The target is an acyl-CoA thioesterase from the Terrabacteria group.

Target sequence: MQNELLAAFPVIYEQDVAWGDMDAFQHVNNAVYLRYFESARIRYFEQTPMFDIMKAEGVGPIVHSHRIRYRFPLTYPDRIRTGVRVAGVGRDRILVAYRLISLEHGVVAAEGDTTIVFLDYRAGRKAPVPEPVLRAFDRIEGWSPDARPPLP

Starting nanobody (VHH), numbered sequentially along the chain: QVQLQESGGGVVGPGGSLRLACAFSGRTFSNFRVAWFRQTPGEERDFVAAINLNGGGTSYGDFVEGRFTITRDNAKNTVNLQMNFLKPEDTADYYCAAYDLSNPIDTRDYWGQGTQVTVSS

Folding the sequences together gives this model.
Amino acid sequence: MQNELLAAFPVIYEQDVAWGDMDAFQHVNNAVYLRYFESARIRYFEQTPMFDIMKAEGVGPIVHSHRIRYRFPLTYPDRIRTGVRVAGVGRDRILVAYRLISLEHGVVAAEGDTTIVFLDYRAGRKAPVPEPVLRAFDRIEGWSPDARPPLP
Amino acid sequence: QVQLQESGGGVVGPGGSLRLACAFSGRTFSNFRVAWFRQTPGEERDFVAAINLNGGGTSYGDFVEGRFTITRDNAKNTVNLQMNFLKPEDTADYYCAAYDLSNPIDTRDYWGQGTQVTVSS
């Protein structure tokens, strides 16, 4: 069942906040939110041939940068959901966007994005986003190939 | 500024049909994912249907059971919900919501005022 806070996101990953995710201020440490985003991003990528292509051809993703806005301090115990979508597609990179919600409190806890660059690891240079990966994005996001969102 | 206006609600007998429309104005409609929700008094909103930017990606709540179809017309800035084989349990206020996908770190949602659907038994 889609939550109204996450209805804009085709992929959702649910997990617990771990007690050890908190720091001395008794809130989830700000760096841990990026791990939550990563877990959700991996669930998205697992629905694409991303990792098969990396294994077979040596072309795959690397994180270039992140942005994150913190809206509500998470604490243990809580259950969280992270919505994930592809927000932009360029020649050799994509922008992945997230919305993280607290189920205990019913609020958005954080939002962010990740710029992912594609590399040919064998050649040591940037590579185009593989076409089979783009087709998977089209299916997951409900895009036509001509309507893929540009990078902002 | 973004505005949503639902229409097409009304009273219908069991097994009947209604077509809801959501008219969107104020900004570039093609950047918005649109969803329908419904609510009965004293209950939380239930997800009904959603449609992606190009009309290709749709999803439906479990209770829909193939009876409803969501479509969008980007040229007319409308989303429609065709509801067939209506049951008394479908009686609710129906709301459309539009989700702004243009800012990846600040997803905003906009809501209409709702349209009442009553299925009399």

All structures and outcomes here are computed, and none rests on measurement.

## Variant 1: Y99L

Y99L, in the binder's CDR3, appears highly detrimental to predicted binding. In the starting design, which is the first baseline, the tyrosine hydrogen bonds to the backbone of target E4 and rests against target A7 and A8. Leucine has no hydroxyl for that bond, but the variant cannot be placed reliably on the target, so the cause is uncertain. The baseline is unchanged.

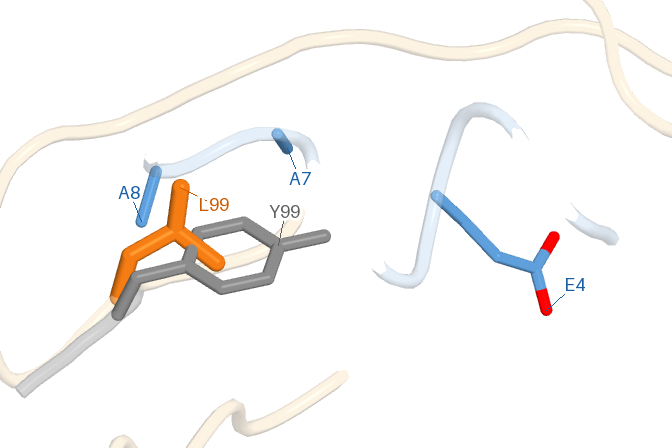
Y99L with target E4, A7 and A8, showing the old side chain in gray, the new one in orange and target residues in blue. These views use one predicted model apiece and draw its polar contacts as dashes; the text goes by what most predictions agree on, which may be fewer bonds.

## Variant 2: R33K

Built from the baseline, the CDR1 variant R33K is predicted to be the stronger binder. Lysine keeps arginine's hydrogen bond to the backbone of target A7 and its contact with A8, but no longer packs against A7. Binder N52 also gains a hydrogen bond to the backbone of target G142, so the slimmer cation may let the neighbouring CDR2 settle better. R33K is carried forward.

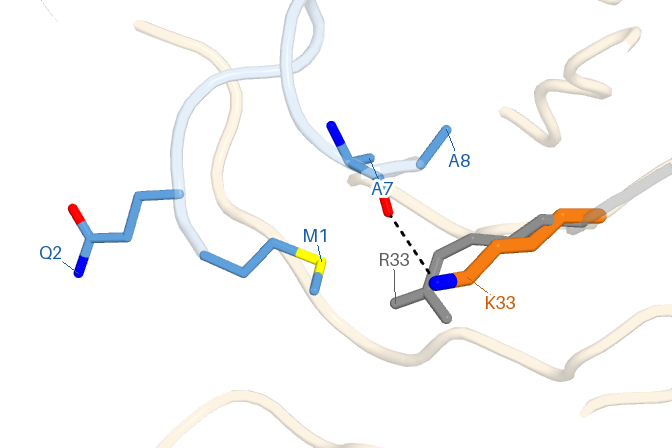
R33K with target M1, Q2, A7 and A8.

## Variant 3: G57P, L101N and D106T

According to the model, combining G57P in CDR2 with L101N and D106T in CDR3 likely diminishes binding greatly. In the baseline, binder G57 shares a backbone hydrogen bond with target G142. Binder L101 lies against target R85 and bonds to it through its own backbone, while binder D106 forms salt bridges with target R69 and R71, close to the like-charged E111.

The variant has no trustworthy pose. Proline lacks a backbone NH, asparagine is polar and threonine is uncharged, so each could do harm, but none can be singled out. All are dropped.

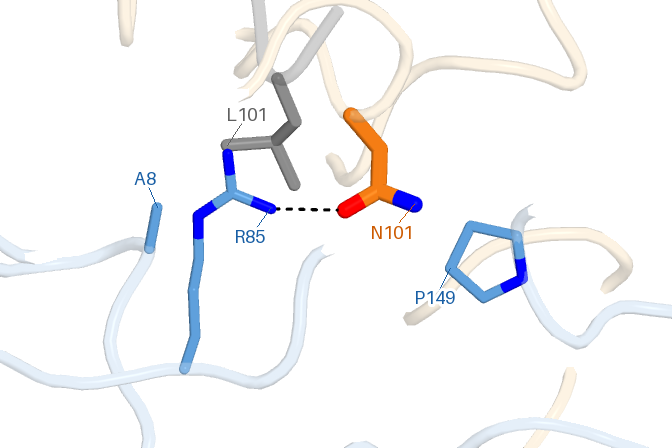
L101N with target A8, R85 and P149.

## Variant 4: Y99V

Y99V appears strongly detrimental to modelled binding. Of the tyrosine's contacts with target E4, A7 and A8, valine keeps only the one with A8, and a new contact between binder P104 and target A87 does not compensate. Valine is probably too short to cover both alanines. The baseline stands.

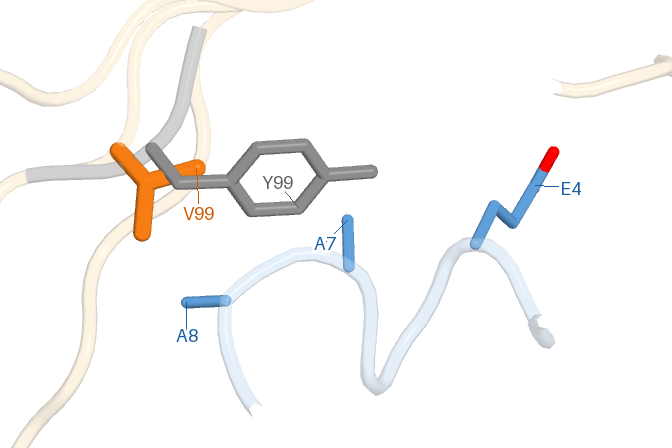
Y99V with target E4, A7 and A8.

## Variant 5: D109W

The CDR3 variant D109W is predicted to be a much weaker binder than the baseline. The aspartate only grazes target R99, so lost contacts hardly explain the result. Tryptophan may be too bulky for this site, although the model gives no dependable pose to confirm it. The substitution is not kept.

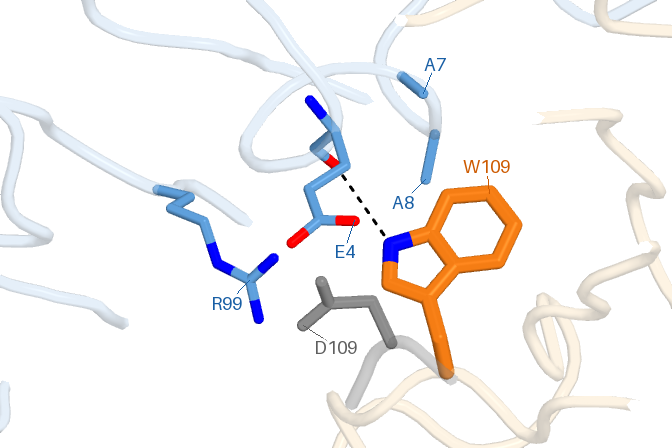
D109W with target E4, A7, A8 and R99.

## Variant 6: I105V

From what the model says, I105V in CDR3 likely diminishes binding. Valine meets the same target residues as isoleucine: R67, G112 and D113. Elsewhere, binder F37 gains contact with target N3, and binder N52 loses its hydrogen bond to target G142. The smaller side chain may fill the site less well, though its own contacts do not show this. The baseline is retained.

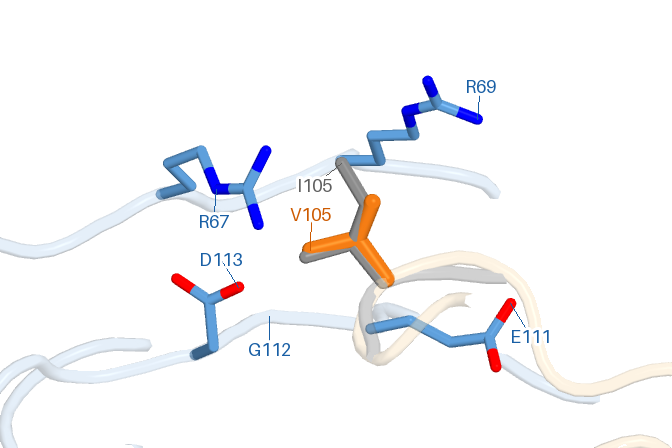
I105V with target R67, R69, E111, G112 and D113.

## Variant 7: P104S

P104S in CDR3 appears beneficial to predicted binding. Proline sits against L95 and D113 on the target's strands. Serine preserves those contacts and adds hydrogen bonds to target R67 and D113. A small hydroxyl probably suits this charged surface better than a ring that offers it no polar partner. P104S joins R33K in the baseline.

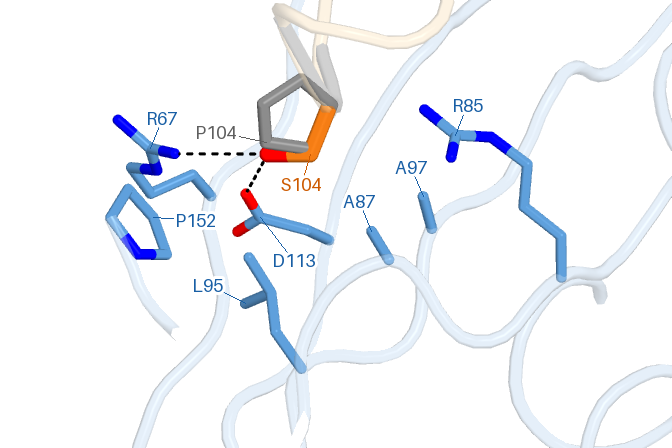
P104S with target residues including R67, L95 and D113.

## Variant 8: D109I

Made from the updated baseline, the D109I variant is predicted to bind neither more strongly nor more weakly. In this baseline, binder D109 forms a salt bridge with target R99. Isoleucine gives that up and leans on target L5 in the N-terminal helix, apparently an even trade of charge pairing for hydrophobic contact. The baseline stays as it is.

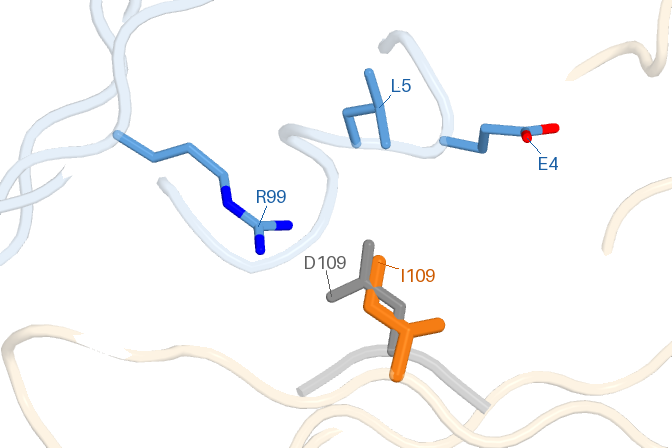
D109I with target E4, L5 and R99.

## Variant 9: Y99L, I105L and D109I

The model indicates that Y99L, I105L and D109I together, all in CDR3, likely enhance binding greatly. Binder L99 covers target A7 and A8 without the tyrosine's hydrogen bond to E4. Binder L105 keeps contact with target R67, R69 and G112, leaves D113 and adds a backbone hydrogen bond to R71. Binder I109 exchanges the salt bridge to target R99 for contact with L5 and A7.

The wider interface shifts too. Binder K33 moves its hydrogen bond from the backbone of target A7 to that of E141, binder E44 gains a salt bridge with target R81, and binder G56 bonds backbone to backbone with target S144. Binder F37 and F47 lose contact with target E4 and Q2, respectively.

Alone, on earlier baselines, Y99L is very unfavorable and D109I neutral, which suggests that these positions depend on their surroundings. No single substitution can take the credit, and all three are carried forward.

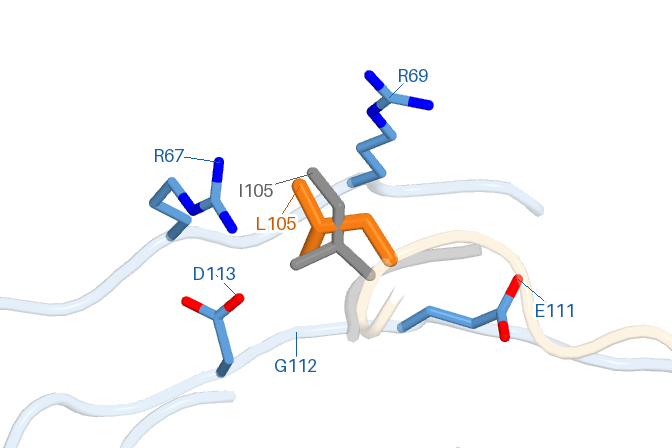
I105L with target R67, R69, E111, G112 and D113.

## Variant 10: L99Y

The reversion L99Y appears detrimental to computed binding. Tyrosine regains its hydrogen bond to the backbone of target E4 and touches E4, A7 and A8. Meanwhile, binder K33 returns from target E141 to A7, binder F37 moves from target A7 to E4, and binder E44 loses its salt bridge with target R81. Tyrosine seems to favor the earlier arrangement, whereas leucine suits the present one. L99 stays.

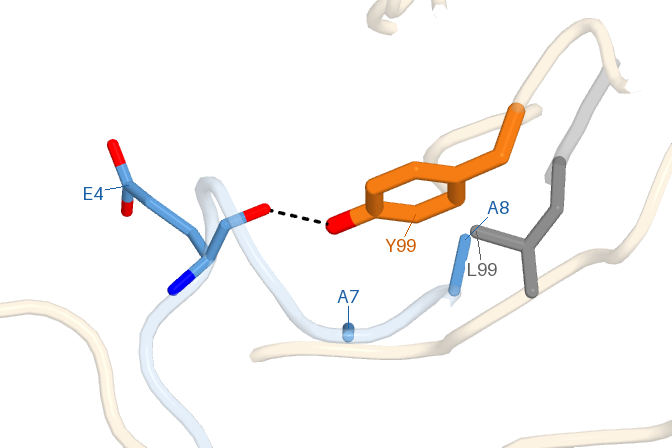
L99Y with target E4, A7 and A8.

## Variant 11: G55I

Compared with the baseline, the CDR2 variant G55I is expected to be the weaker binder. Glycine only brushes target S144, while isoleucine reaches W143, A147 and P149. Binder L105 gains contact with target D113 but loses its backbone hydrogen bond to R71, and binder N52 loses its bond to target G142. The loop may need glycine's backbone freedom more than the added packing. G55 is kept.

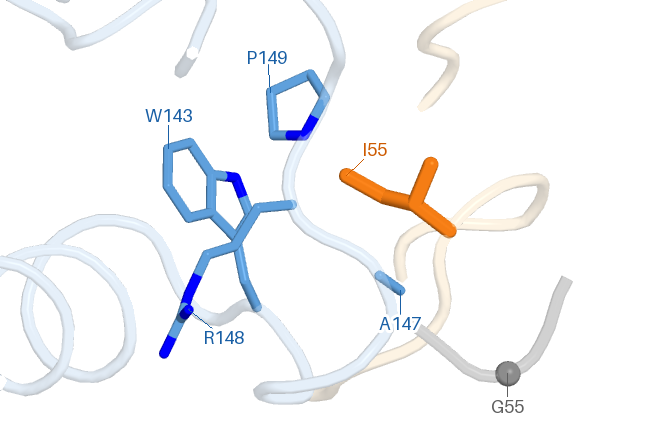
G55I with target W143, A147, R148 and P149, the old binder laid onto the new pose.

## Variant 12: L101S

By the model's account, L101S likely diminishes binding sharply. Serine retains the backbone hydrogen bond to target R85 but loses leucine's packing against it. Binder S104 gains a hydrogen bond to target R67, while binder E44 and G56 lose their links to target R81 and S144. Leucine probably steadies CDR3 by lying along the arginine, which would also fit the poor result of the variant containing L101N. L101 remains.

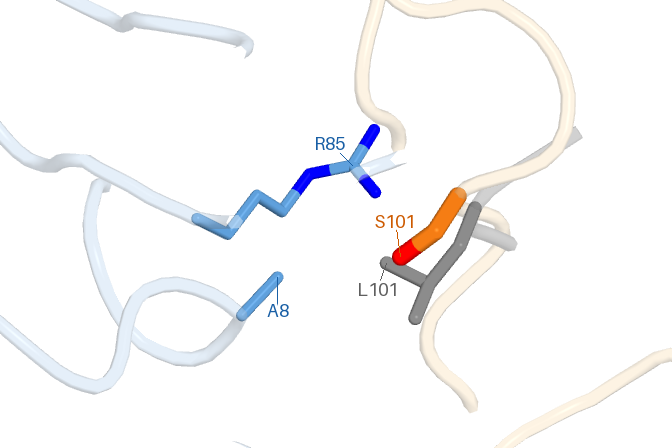
L101S with target A8 and R85.

## Variant 13: I109T

I109T appears very detrimental to predicted binding. Isoleucine nestles against target L5 and A7, whereas threonine scarcely reaches A7, and binder L105 loses its backbone hydrogen bond to target R71. Threonine seems to supply neither the hydrophobic contact of isoleucine nor the charge pairing open to aspartate. The baseline keeps I109.

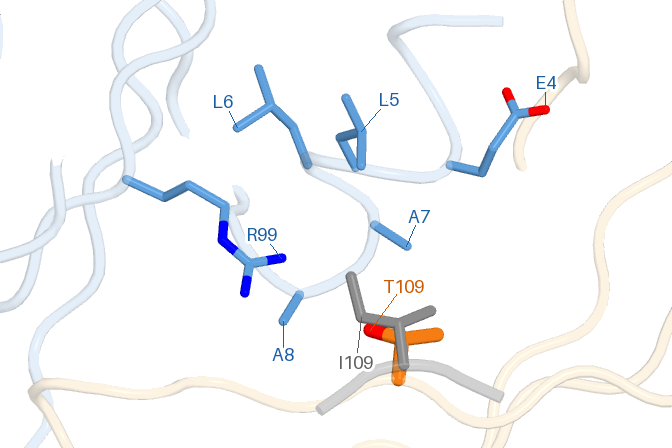
I109T with target residues including L5, A7 and R99.

## Variant 14: L99P

Built from the same baseline, the L99P variant is predicted to be by far the weaker binder. Proline still touches target A7 and A8, so local contacts do not explain the drop. Binder K33, R45 and G56 lose their polar links to target E141, E4 and S144, respectively, and new contacts from binder F47, N52 and T107 do not make up for them. Proline's constrained backbone may reshape CDR3. The substitution is discarded.

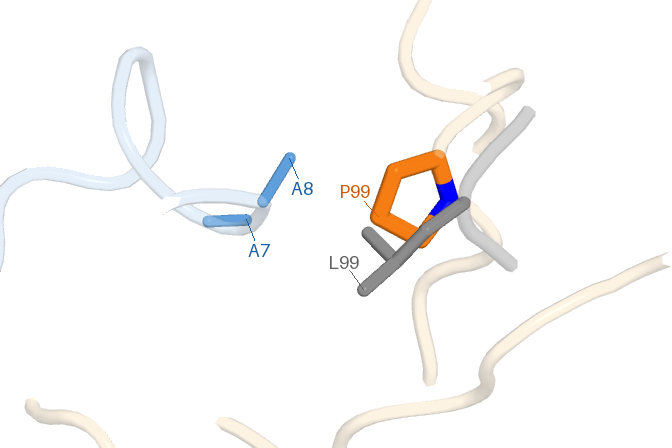
L99P with target A7 and A8.

## Variant 15: T107S

The model suggests that T107S in CDR3 likely diminishes binding greatly. Serine keeps the backbone hydrogen bonds to target R99 and E111 but loses threonine's contact with target F9. Binder K33, E44 and G56 also lose their links to target E141, R81 and S144. Threonine's methyl group probably seats the loop against the aromatic ring. T107 is retained.

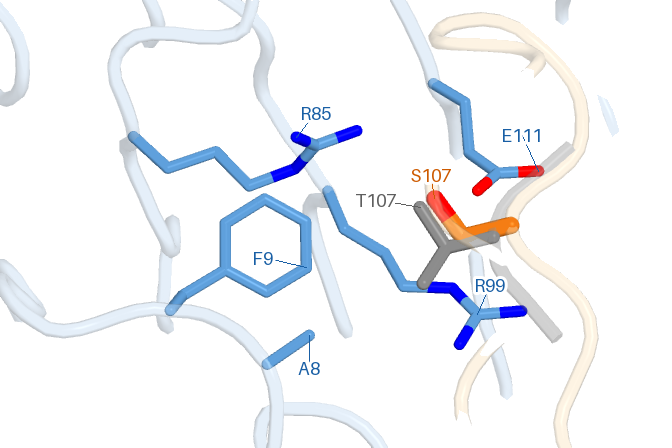
T107S with target A8, F9, R85, R99 and E111.

## The resulting design

The best design overall is variant 9, which carries R33K, Y99L, P104S, I105L and D109I. It is predicted to bind far better than the starting nanobody, and its interface is modelled with confidence.

Final sequence: QVQLQESGGGVVGPGGSLRLACAFSGRTFSNFKVAWFRQTPGEERDFVAAINLNGGGTSYGDFVEGRFTITRDNAKNTVNLQMNFLKPEDTADYYCAALDLSNSLDTRIYWGQGTQVTVSS

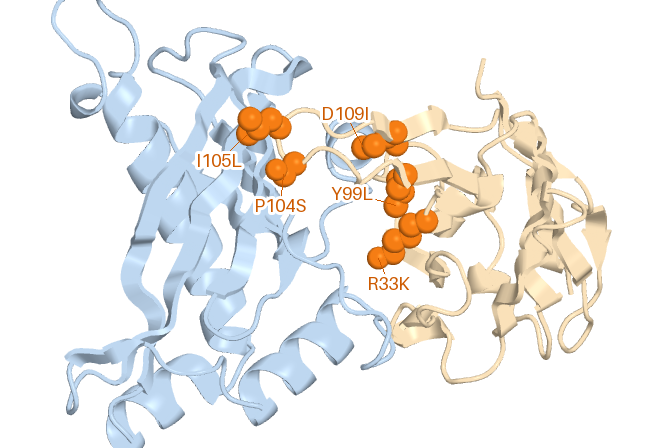
The whole final complex, with the target in pale blue, the binder in pale orange and the side chains that differ from the start as orange spheres.

## What the target wants from a binder

Against the target's N-terminal stretch from L5 to F9, the predictions favor well-fitted nonpolar contact: leucine at binder position 99, isoleucine at 109 and the methyl-bearing threonine at 107. Leucine at 99 is preferred only in the later background, which includes S104, L105 and I109; in the starting one, tyrosine does much better. Binder framework residues F37, R45 and W111 also meet the target's N-terminal region, though they are untested.

On the target's charged strands, the predictions favor leucine at binder position 101 against target R85, a small hydrogen-bonding serine at 104 by target D113, and an aliphatic side chain larger than valine at 105 against target R67 and R69. Lysine is preferred to arginine at binder position 33, and along with binder N52 and G56 it bonds to the target's backbone between E141 and S144.

The predictions disfavor trimming the side chains at binder positions 101, 105 and 107, placing valine or proline at 99 or tryptophan or threonine at 109, and replacing G55 with isoleucine. They favor designs that preserve hydrogen bonds and salt bridges across the whole interface over those that merely add contact at one site.